# Fitting a nanobody to an acidic strand edge

The chemical problem at this site is how to cover nonpolar side chains while satisfying the carboxylates and exposed backbone around them. The target, from PTS sugar transporter subunit IIBC of Eubacteriales, presents a tyrosine-bearing strand flanked by helices that mix aliphatic and acidic residues. Computation supplies every structure here and every verdict on whether a swap helps, hurts or leaves binding alone; nothing is measured.

Target sequence: MNNIVVICEDINCGNKLQESAKEFNYNIEFEIQNEDTIINEISEKDIKDASAVLFVINKGIEEVNEIERFIDVEYYEVEPCIALENPKQVISEIIADLN

Starting nanobody: QVQLVESGGGLVQAGGSLRLSCAASGRISSISIMGWYRQAPGKQRELVAAIFTNGPTLYGDFVKGRFTISRGNAKNTVYLQMNSLSVEDTAVYYCAARERRISEPLYIVTYRNDYWGQGTQVTVSS

Predicted structure:
Amino acid sequence: MNNIVVICEDINCGNKLQESAKEFNYNIEFEIQNEDTIINEISEKDIKDASAVLFVINKGIEEVNEIERFIDVEYYEVEPCIALENPKQVISEIIADLN
Amino acid sequence: QVQLVESGGGLVQAGGSLRLSCAASGRISSISIMGWYRQAPGKQRELVAAIFTNGPTLYGDFVKGRFTISRGNAKNTVYLQMNSLSVEDTAVYYCAARERRISEPLYIVTYRNDYWGQGTQVTVSS
Repeated sequence: MNNIVVICEDINCGNKLQESAKEFNYNIEFEIQNEDTIINEISEKDIKDASAVLFVINKGIEEVNEIERFIDVEYYEVEPCIALENPKQVISEIIADLN
Repeated sequence: QVQLVESGGGLVQAGGSLRLSCAASGRISSISIMGWYRQAPGKQRELVAAIFTNGPTLYGDFVKGRFTISRGNAKNTVYLQMNSLSVEDTAVYYCAARERRISEPLYIVTYRNDYWGQGTQVTVSS
């Protein structure tokens, strides 16, 4: 299954990436982390089953809440401003790297 | 290109302690995370502990404060201090290192477990 799990700080980033991924036949589930709040927390099982994990964050990846869920999987990181301005290109580059 | 060599494993009684070491050599400049994983027979590999190059650490839930990951003065070596060991801690312990690579033009950062040690056996007897 072609799933990408996204951890973002802003629902707009999640929505734009999710919309863009459909053009590549990928589904995105996204979780929003805002300071100490996790919205739509993604399960460890879904993370392990995903083709990739993408962090769209300004903070260091070591500061992500409950980061241990992700340490066993390959993951990517991009700044939120880049993802907002280039959502299709971000997705296409990740998919190209996976293949 | 990067070699990881574990040491410090062995046989220990329940309640005892061990200290594992992992020395990295080769082209280590891109390594951003080092850590320890374990695998018992018939079980999936699981994270024990990881340490980021800039210092932060994380632990698997089963650790419950019993283990501590740290980095040596040379920063090419990581240690795992394991205290209050029980039979459930019996496993092969693997050192792993993740490269951090940045691709242009979008500066997408990729993290992978690209390098693994051969593993060191830890056996806890009752």

Numbering is sequential along each chain, with no antibody scheme. At the start, the binder's CDR3 pairs with the strand, V109 and Y111 making backbone hydrogen bonds to target E77 and Y75. Binder L106 and I108 lie against target V90 and its neighbors, while R112 forms salt bridges with target E74 and D97. CDR2 and the framework cover target E62, I67 and I71. Each candidate is built on the best design so far, the template, and compared with it.

## I33M/Y111F

I33M/Y111F leaves predicted binding about the same, and the template stands. In CDR1, methionine reaches target I71, where isoleucine only grazes target Y75. In CDR3, phenylalanine keeps the strand pairing but loses target I61 and, lacking a hydroxyl, the hydrogen bond to target E77. Gain and loss may cancel.

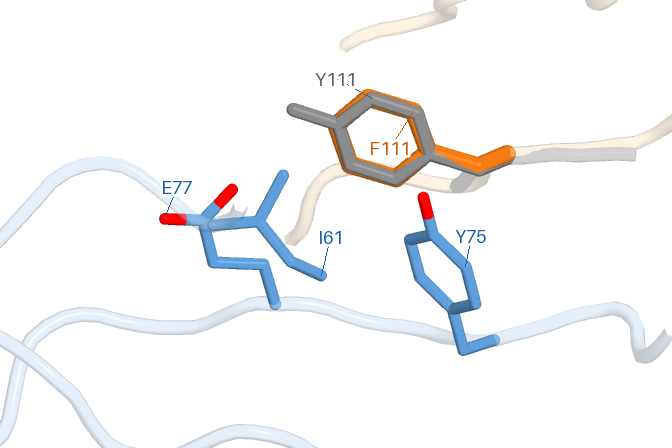
Y111F is shown with the old side chain gray, the new one orange, and target I61, Y75 and E77 blue. Only one of the repeated predictions is pictured each time, with dashes for its possible hydrogen bonds; the discussion ignores those that don't recur across predictions.

## S103L/P105M

S103L/P105M is predicted to weaken binding. Both original CDR3 residues only skim the target helix near E93, and the candidate cannot be placed reliably, so contacts offer no explanation. Losing proline's rigidity may unsettle the loop.

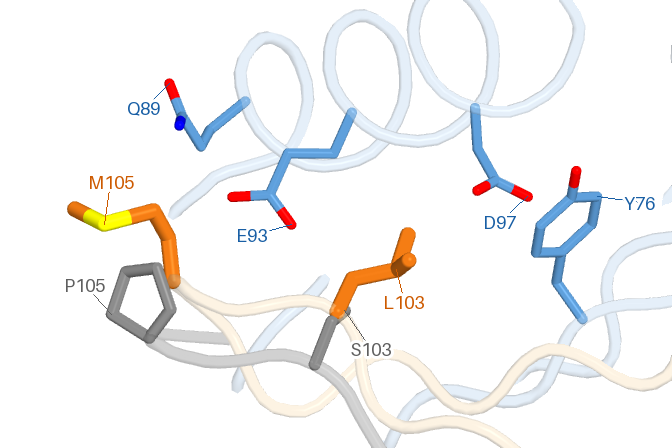
S103L/P105M appears beside target Y76, Q89, E93 and D97.

## I108H/R112K

I108H/R112K is far inferior by the score. In the template, I108 nestles among target Y76, V78, V90 and E93, and R112 bridges target E74 and D97. No dependable model of the new complex emerges. Polar histidine probably suits that largely nonpolar patch poorly, and lysine lacks arginine's broad hydrogen-bonding head, but either swap could be responsible.

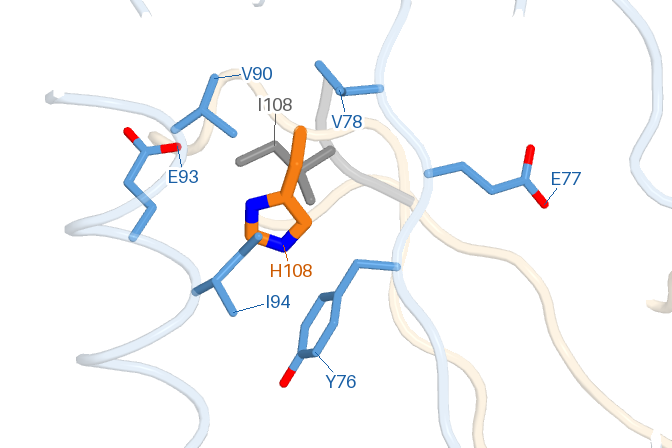
I108H is drawn among target Y76, V78, V90, E93 and I94.

## P105S/L106P

P105S/L106P scores level with the template and is not kept. Serine, like the proline it replaces, hardly meets the target. P106 retains target Q89, V90 and E93 but falls short of I82 and N86, and binder V109 eases off target E77. The contacts do not show why these losses are tolerated; perhaps the new proline steadies the loop.

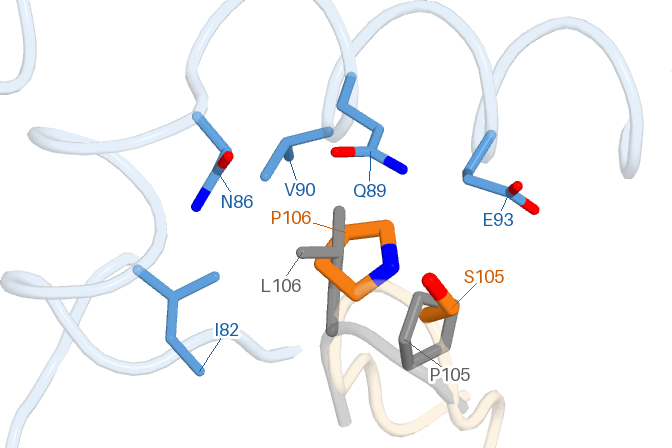
P105S/L106P is shown with target I82, N86, Q89, V90 and E93.

## F52V/R98H

F52V/R98H is predicted to impair binding severely. The template's F52, in CDR2, rests on target E62, while R98, at the base of CDR3, hydrogen-bonds to target Y75 and the backbone of I71 and V73. Both replacements are shorter and may not reach, though the modelled complex is too uncertain to tell.

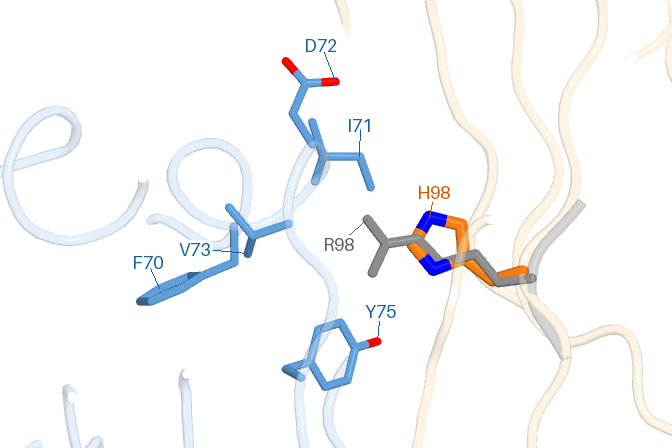
R98H appears with target I71, D72, V73 and Y75.

## R98I/Y107R

R98I/Y107R is predicted to improve binding and becomes the template. The contacts do not explain this: I98 gives up arginine's hydrogen bonds and only brushes target I71 and Y75, while R107, like the tyrosine before it, scarcely reaches target E77. A positive charge near that glutamate may help at a distance, but neither swap is tested alone.

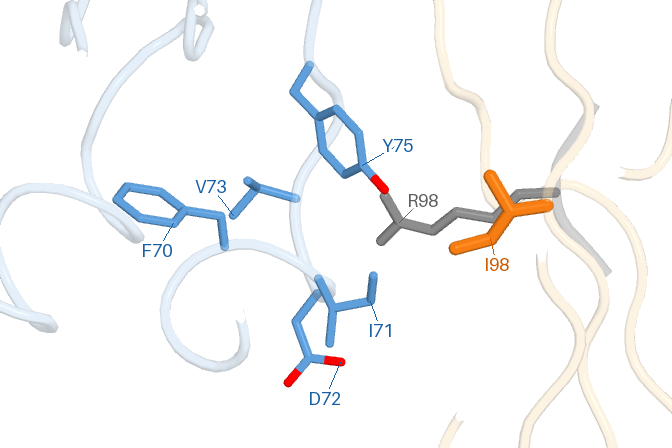
R98I is drawn beside target I71, D72, V73 and Y75.

## S32H/I98R

S32H/I98R is superior by the score and is carried forward, along with R107. In CDR1, serine has no lasting contact, whereas histidine lies against target Y75 and hydrogen-bonds to it, a natural role for a small polar ring. Restored R98 again engages target Y75 and the backbone of I71 and V73.

Elsewhere, binder I33 meets target I71 as binder L47 leaves it, framework Y37 gains a hydrogen bond to target D72, and binder D61 no longer sits near the like charge of target E68. The credit cannot be divided between the swaps.

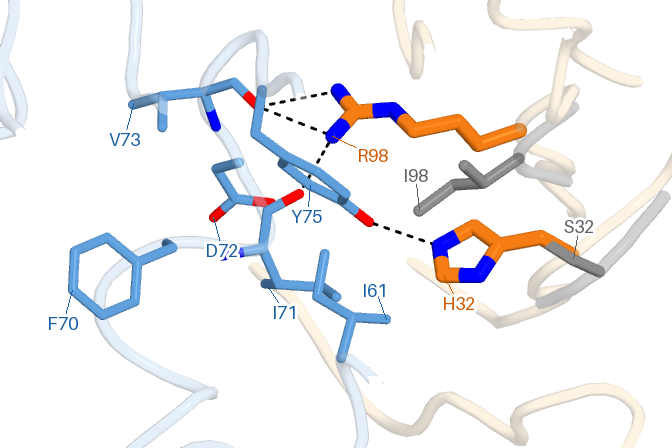
S32H/I98R is shown with target I61, I71, V73 and Y75.

## R101P/T110V

R101P/T110V is predicted to diminish binding sharply, and its placement is unreliable. Proline removes the charge behind R101's salt bridge to target D97 and constrains the CDR3 backbone. Valine resembles T110, which touches target Y76, but lacks its hydroxyl. The proline seems the likelier cause, though that is an inference.

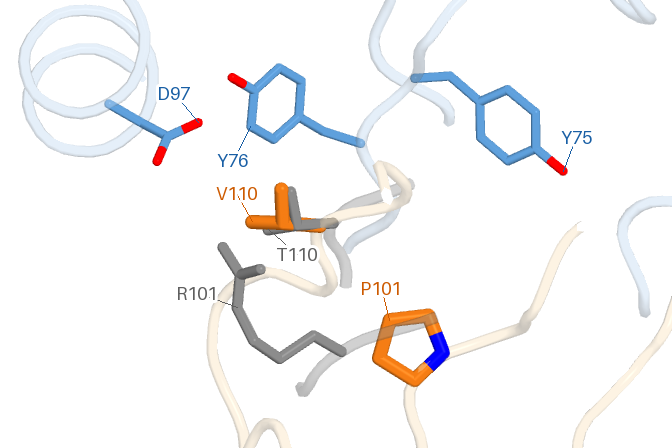
R101P/T110V appears with target Y75, Y76 and D97.

## P56T/T110S

With P56T/T110S, predicted binding holds steady and the template is unchanged. Threonine in CDR2 still meets target E62, and serine in CDR3 still meets target Y76, so neither contact seems to need the original shape. Binder R112 gains a hydrogen bond to target Y76, while binder R98 loses its bond to target I71.

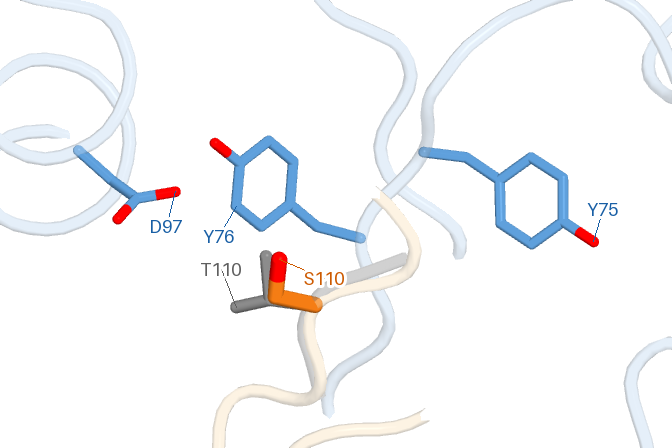
T110S is drawn with target Y75, Y76 and D97.

## I33T/L106A

I33T/L106A is predicted to weaken binding greatly. The more polar threonine lets go of target I71. Alanine cannot reach target I82 and N86, although its backbone hydrogen-bonds to target E93, and binder H32 parts from target Y75. Since proline at 106 gives up the same reach without evident cost, the damage may come from CDR1 or from a looser CDR3.

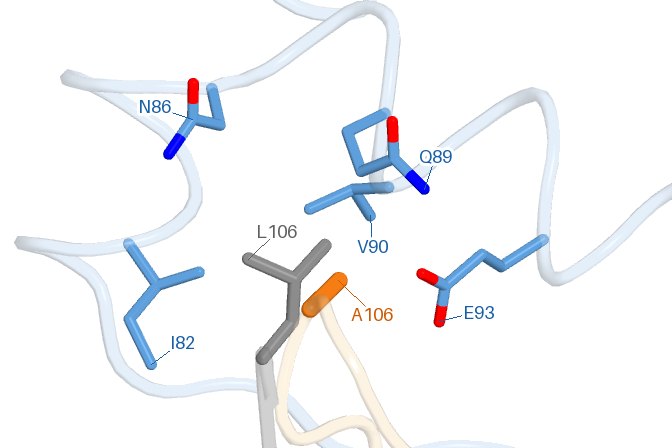
L106A is shown beside target I82, N86, Q89, V90 and E93.

## L106G/Y111F

By the score, L106G/Y111F is much inferior. Glycine trades all of leucine's side-chain contacts for a backbone hydrogen bond to target E93. F111 keeps target I61 and Y75 but cannot hydrogen-bond to E77. Y111F is tolerated earlier beside I33M, so suspicion leans toward glycine, which leaves nonpolar surface uncovered and adds flexibility.

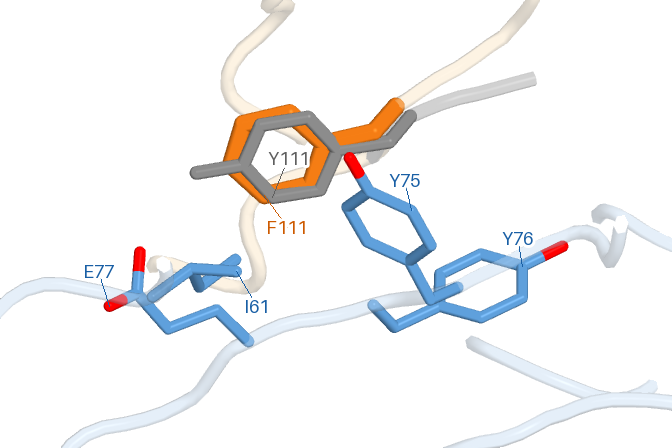
Y111F appears among target I61, Y75, Y76 and E77.

## R98Y/Y111I

R98Y/Y111I is predicted to impair binding heavily. Y98 keeps a hydrogen bond to the backbone of target I71 but loses target V73 and Y75. I111 preserves the strand pairing while giving up target I61 and E77, and binder H32 and I33 also disengage. Backbone pairing alone appears insufficient to support this part of the interface.

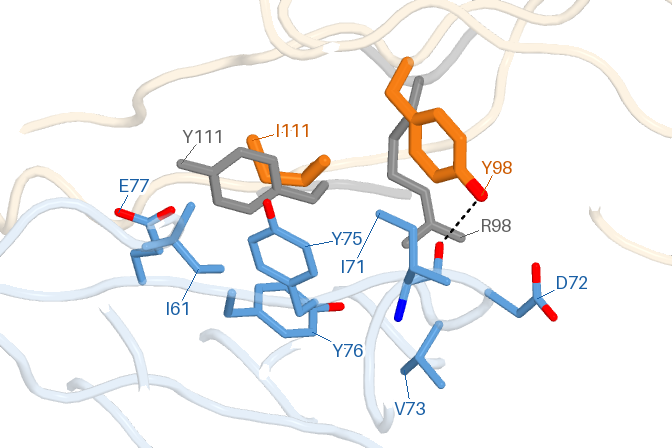
R98Y/Y111I is drawn with target I61, I71, V73, Y75 and E77.

## P56H/Y111L

The P56H/Y111L candidate is far inferior by the score. Histidine sits on target E62 as proline does. Leucine stays paired with target Y75 but misses I61 and cannot hydrogen-bond to E77, and binder H32 again leaves target Y75. The resemblance to Y111I suggests that an aliphatic chain replaces this tyrosine poorly.

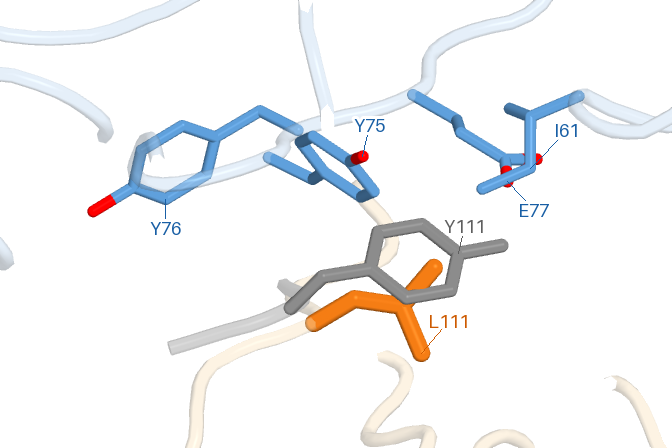
Y111L is shown with target I61, Y75, Y76 and E77.

## R98I/Y111W

R98I/Y111W is predicted to diminish binding steeply. Tryptophan reproduces tyrosine's contacts, including the hydrogen bond to target E77. I98 forfeits the bonds to target I71 and V73, while binder H32 and Y37 lose theirs to target Y75 and D72. R98I is part of an earlier gain, so the cause may be tryptophan's bulk, or a need for arginine once H32 is present.

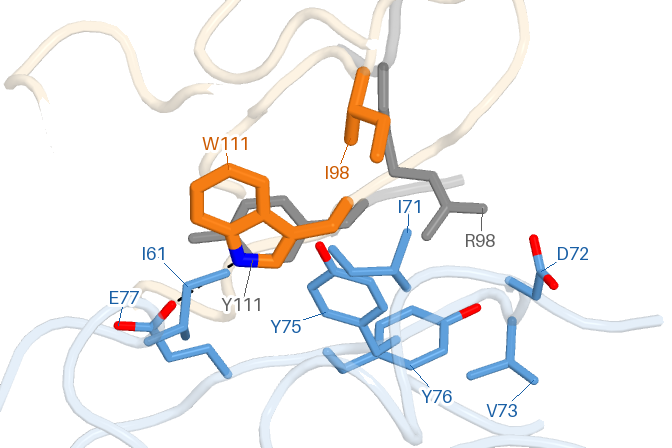
R98I/Y111W appears beside target I61, I71, V73, Y75 and E77.

## R98S/I108P

R98S/I108P is predicted to weaken binding drastically and yields no trustworthy arrangement. Serine is probably too short to replace arginine's bonds to the target backbone. Proline removes the isoleucine lodged against target V78 and V90, and may distort the adjacent strand pairing.

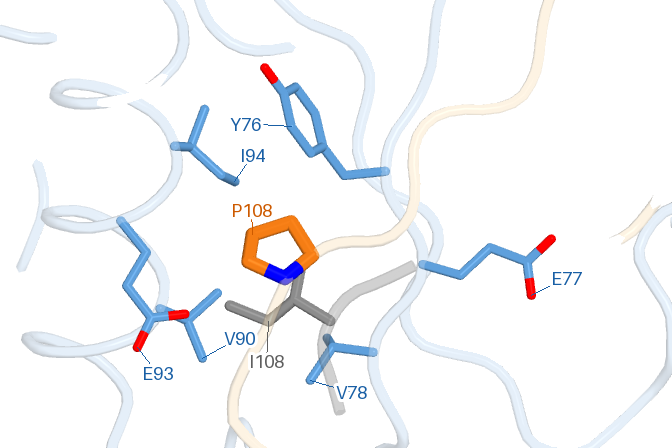
I108P is drawn among target Y76, V78, V90, E93 and I94.

## H32Y/P56V

H32Y/P56V is inferior by the score. The larger ring at 32 leaves target Y75 to touch target I61 and hydrogen-bond to E62. Valine preserves proline's contact with target E62, but nearby binder L58 loses target I67. The new contacts apparently do not repay the lost ones.

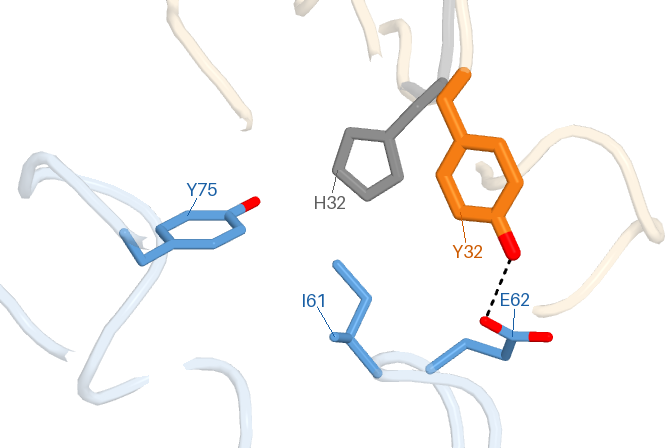
H32Y is shown with target I61, E62 and Y75.

## T110S/D114R

T110S/D114R is predicted to strengthen binding and becomes the template. Serine keeps threonine's contact with target Y76, though binder I108 slips off that ring. D114 has no stable partner, whereas arginine forms a salt bridge with target D72 and hydrogen-bonds to the backbone of target I71. With T110S neutral earlier beside P56T, the charge reversal next to this acidic loop is the likelier source of the gain.

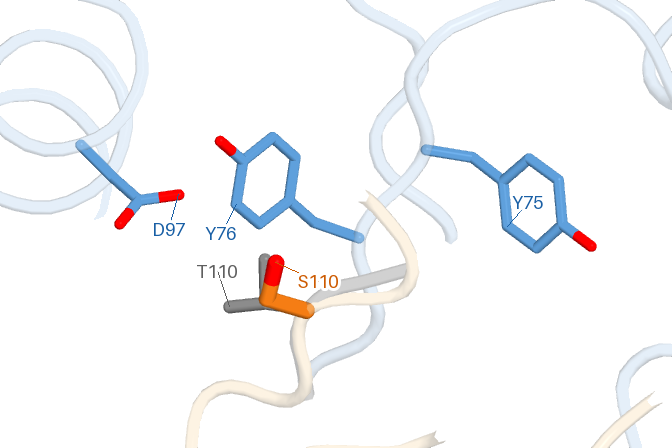
T110S appears beside target Y75, Y76 and D97.

## Y111R/R112V

Y111R/R112V is predicted to impair binding greatly, so the template stays. R111 keeps the strand pairing and forms a salt bridge with target E77, but loses target I61. V112 merely touches target E74, surrendering the salt bridges to E74 and D97 and the contacts with target Y76 and L98. The new ion pair seems poor compensation.

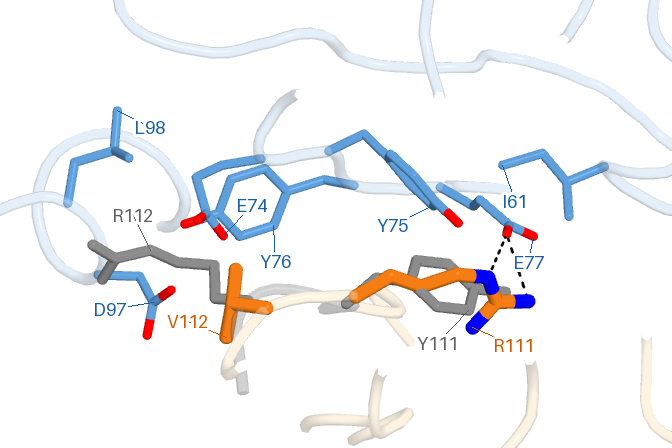
Y111R/R112V is drawn with target I61, E74, Y76, E77, D97 and L98.

## S32H/Y107R/T110S/D114R

The best design overall is the T110S/D114R candidate, which differs from the start by S32H/Y107R/T110S/D114R. Together these swaps are predicted to boost binding greatly, and the interface is modelled with confidence.

Final sequence: QVQLVESGGGLVQAGGSLRLSCAASGRISSIHIMGWYRQAPGKQRELVAAIFTNGPTLYGDFVKGRFTISRGNAKNTVYLQMNSLSVEDTAVYYCAARERRISEPLRIVSYRNRYWGQGTQVTVSS

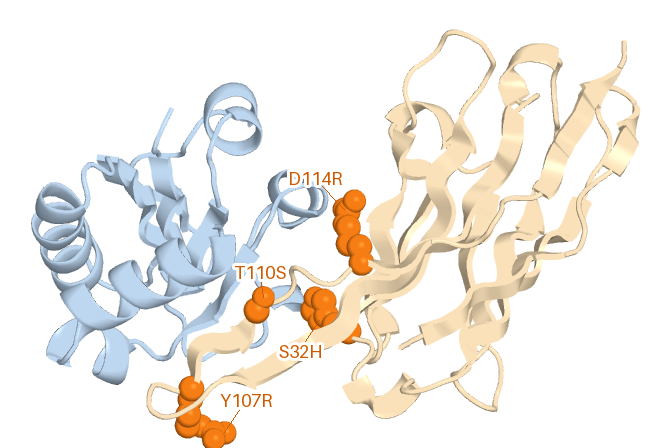
The whole final complex shows the target in pale blue, the binder in pale orange, and side chains that differ from the start as orange spheres.

## What this target wants

The predictions favor a CDR3 that pairs with the target strand through the backbone of V109 and Y111. Tyrosine suits 111, its ring covering target I61 and Y75 and its hydroxyl reaching target E77. Aliphatic side chains suit binder 106 and 108, around target V90, and binder 33 and 58, against target I71. Binder F52 and N54 attend to target E62.

They also favor arginine facing the acidic rim: R112 for target E74 and D97, and R114 for target D72. Binder H32 and R98 appear to work well together around target Y75, with the arginine also bonding to the neighboring target backbone. Threonine at binder 56 and serine at 110 are tolerated.

Because the swaps come in pairs, the cautions are inferences. The predictions disfavor aliphatic residues at binder 111, glycine or alanine at 106, histidine or proline at 108, and the loss of arginine at 101 or 112. A new polar contact seems most useful where it leaves the existing nonpolar cover and salt bridges largely intact.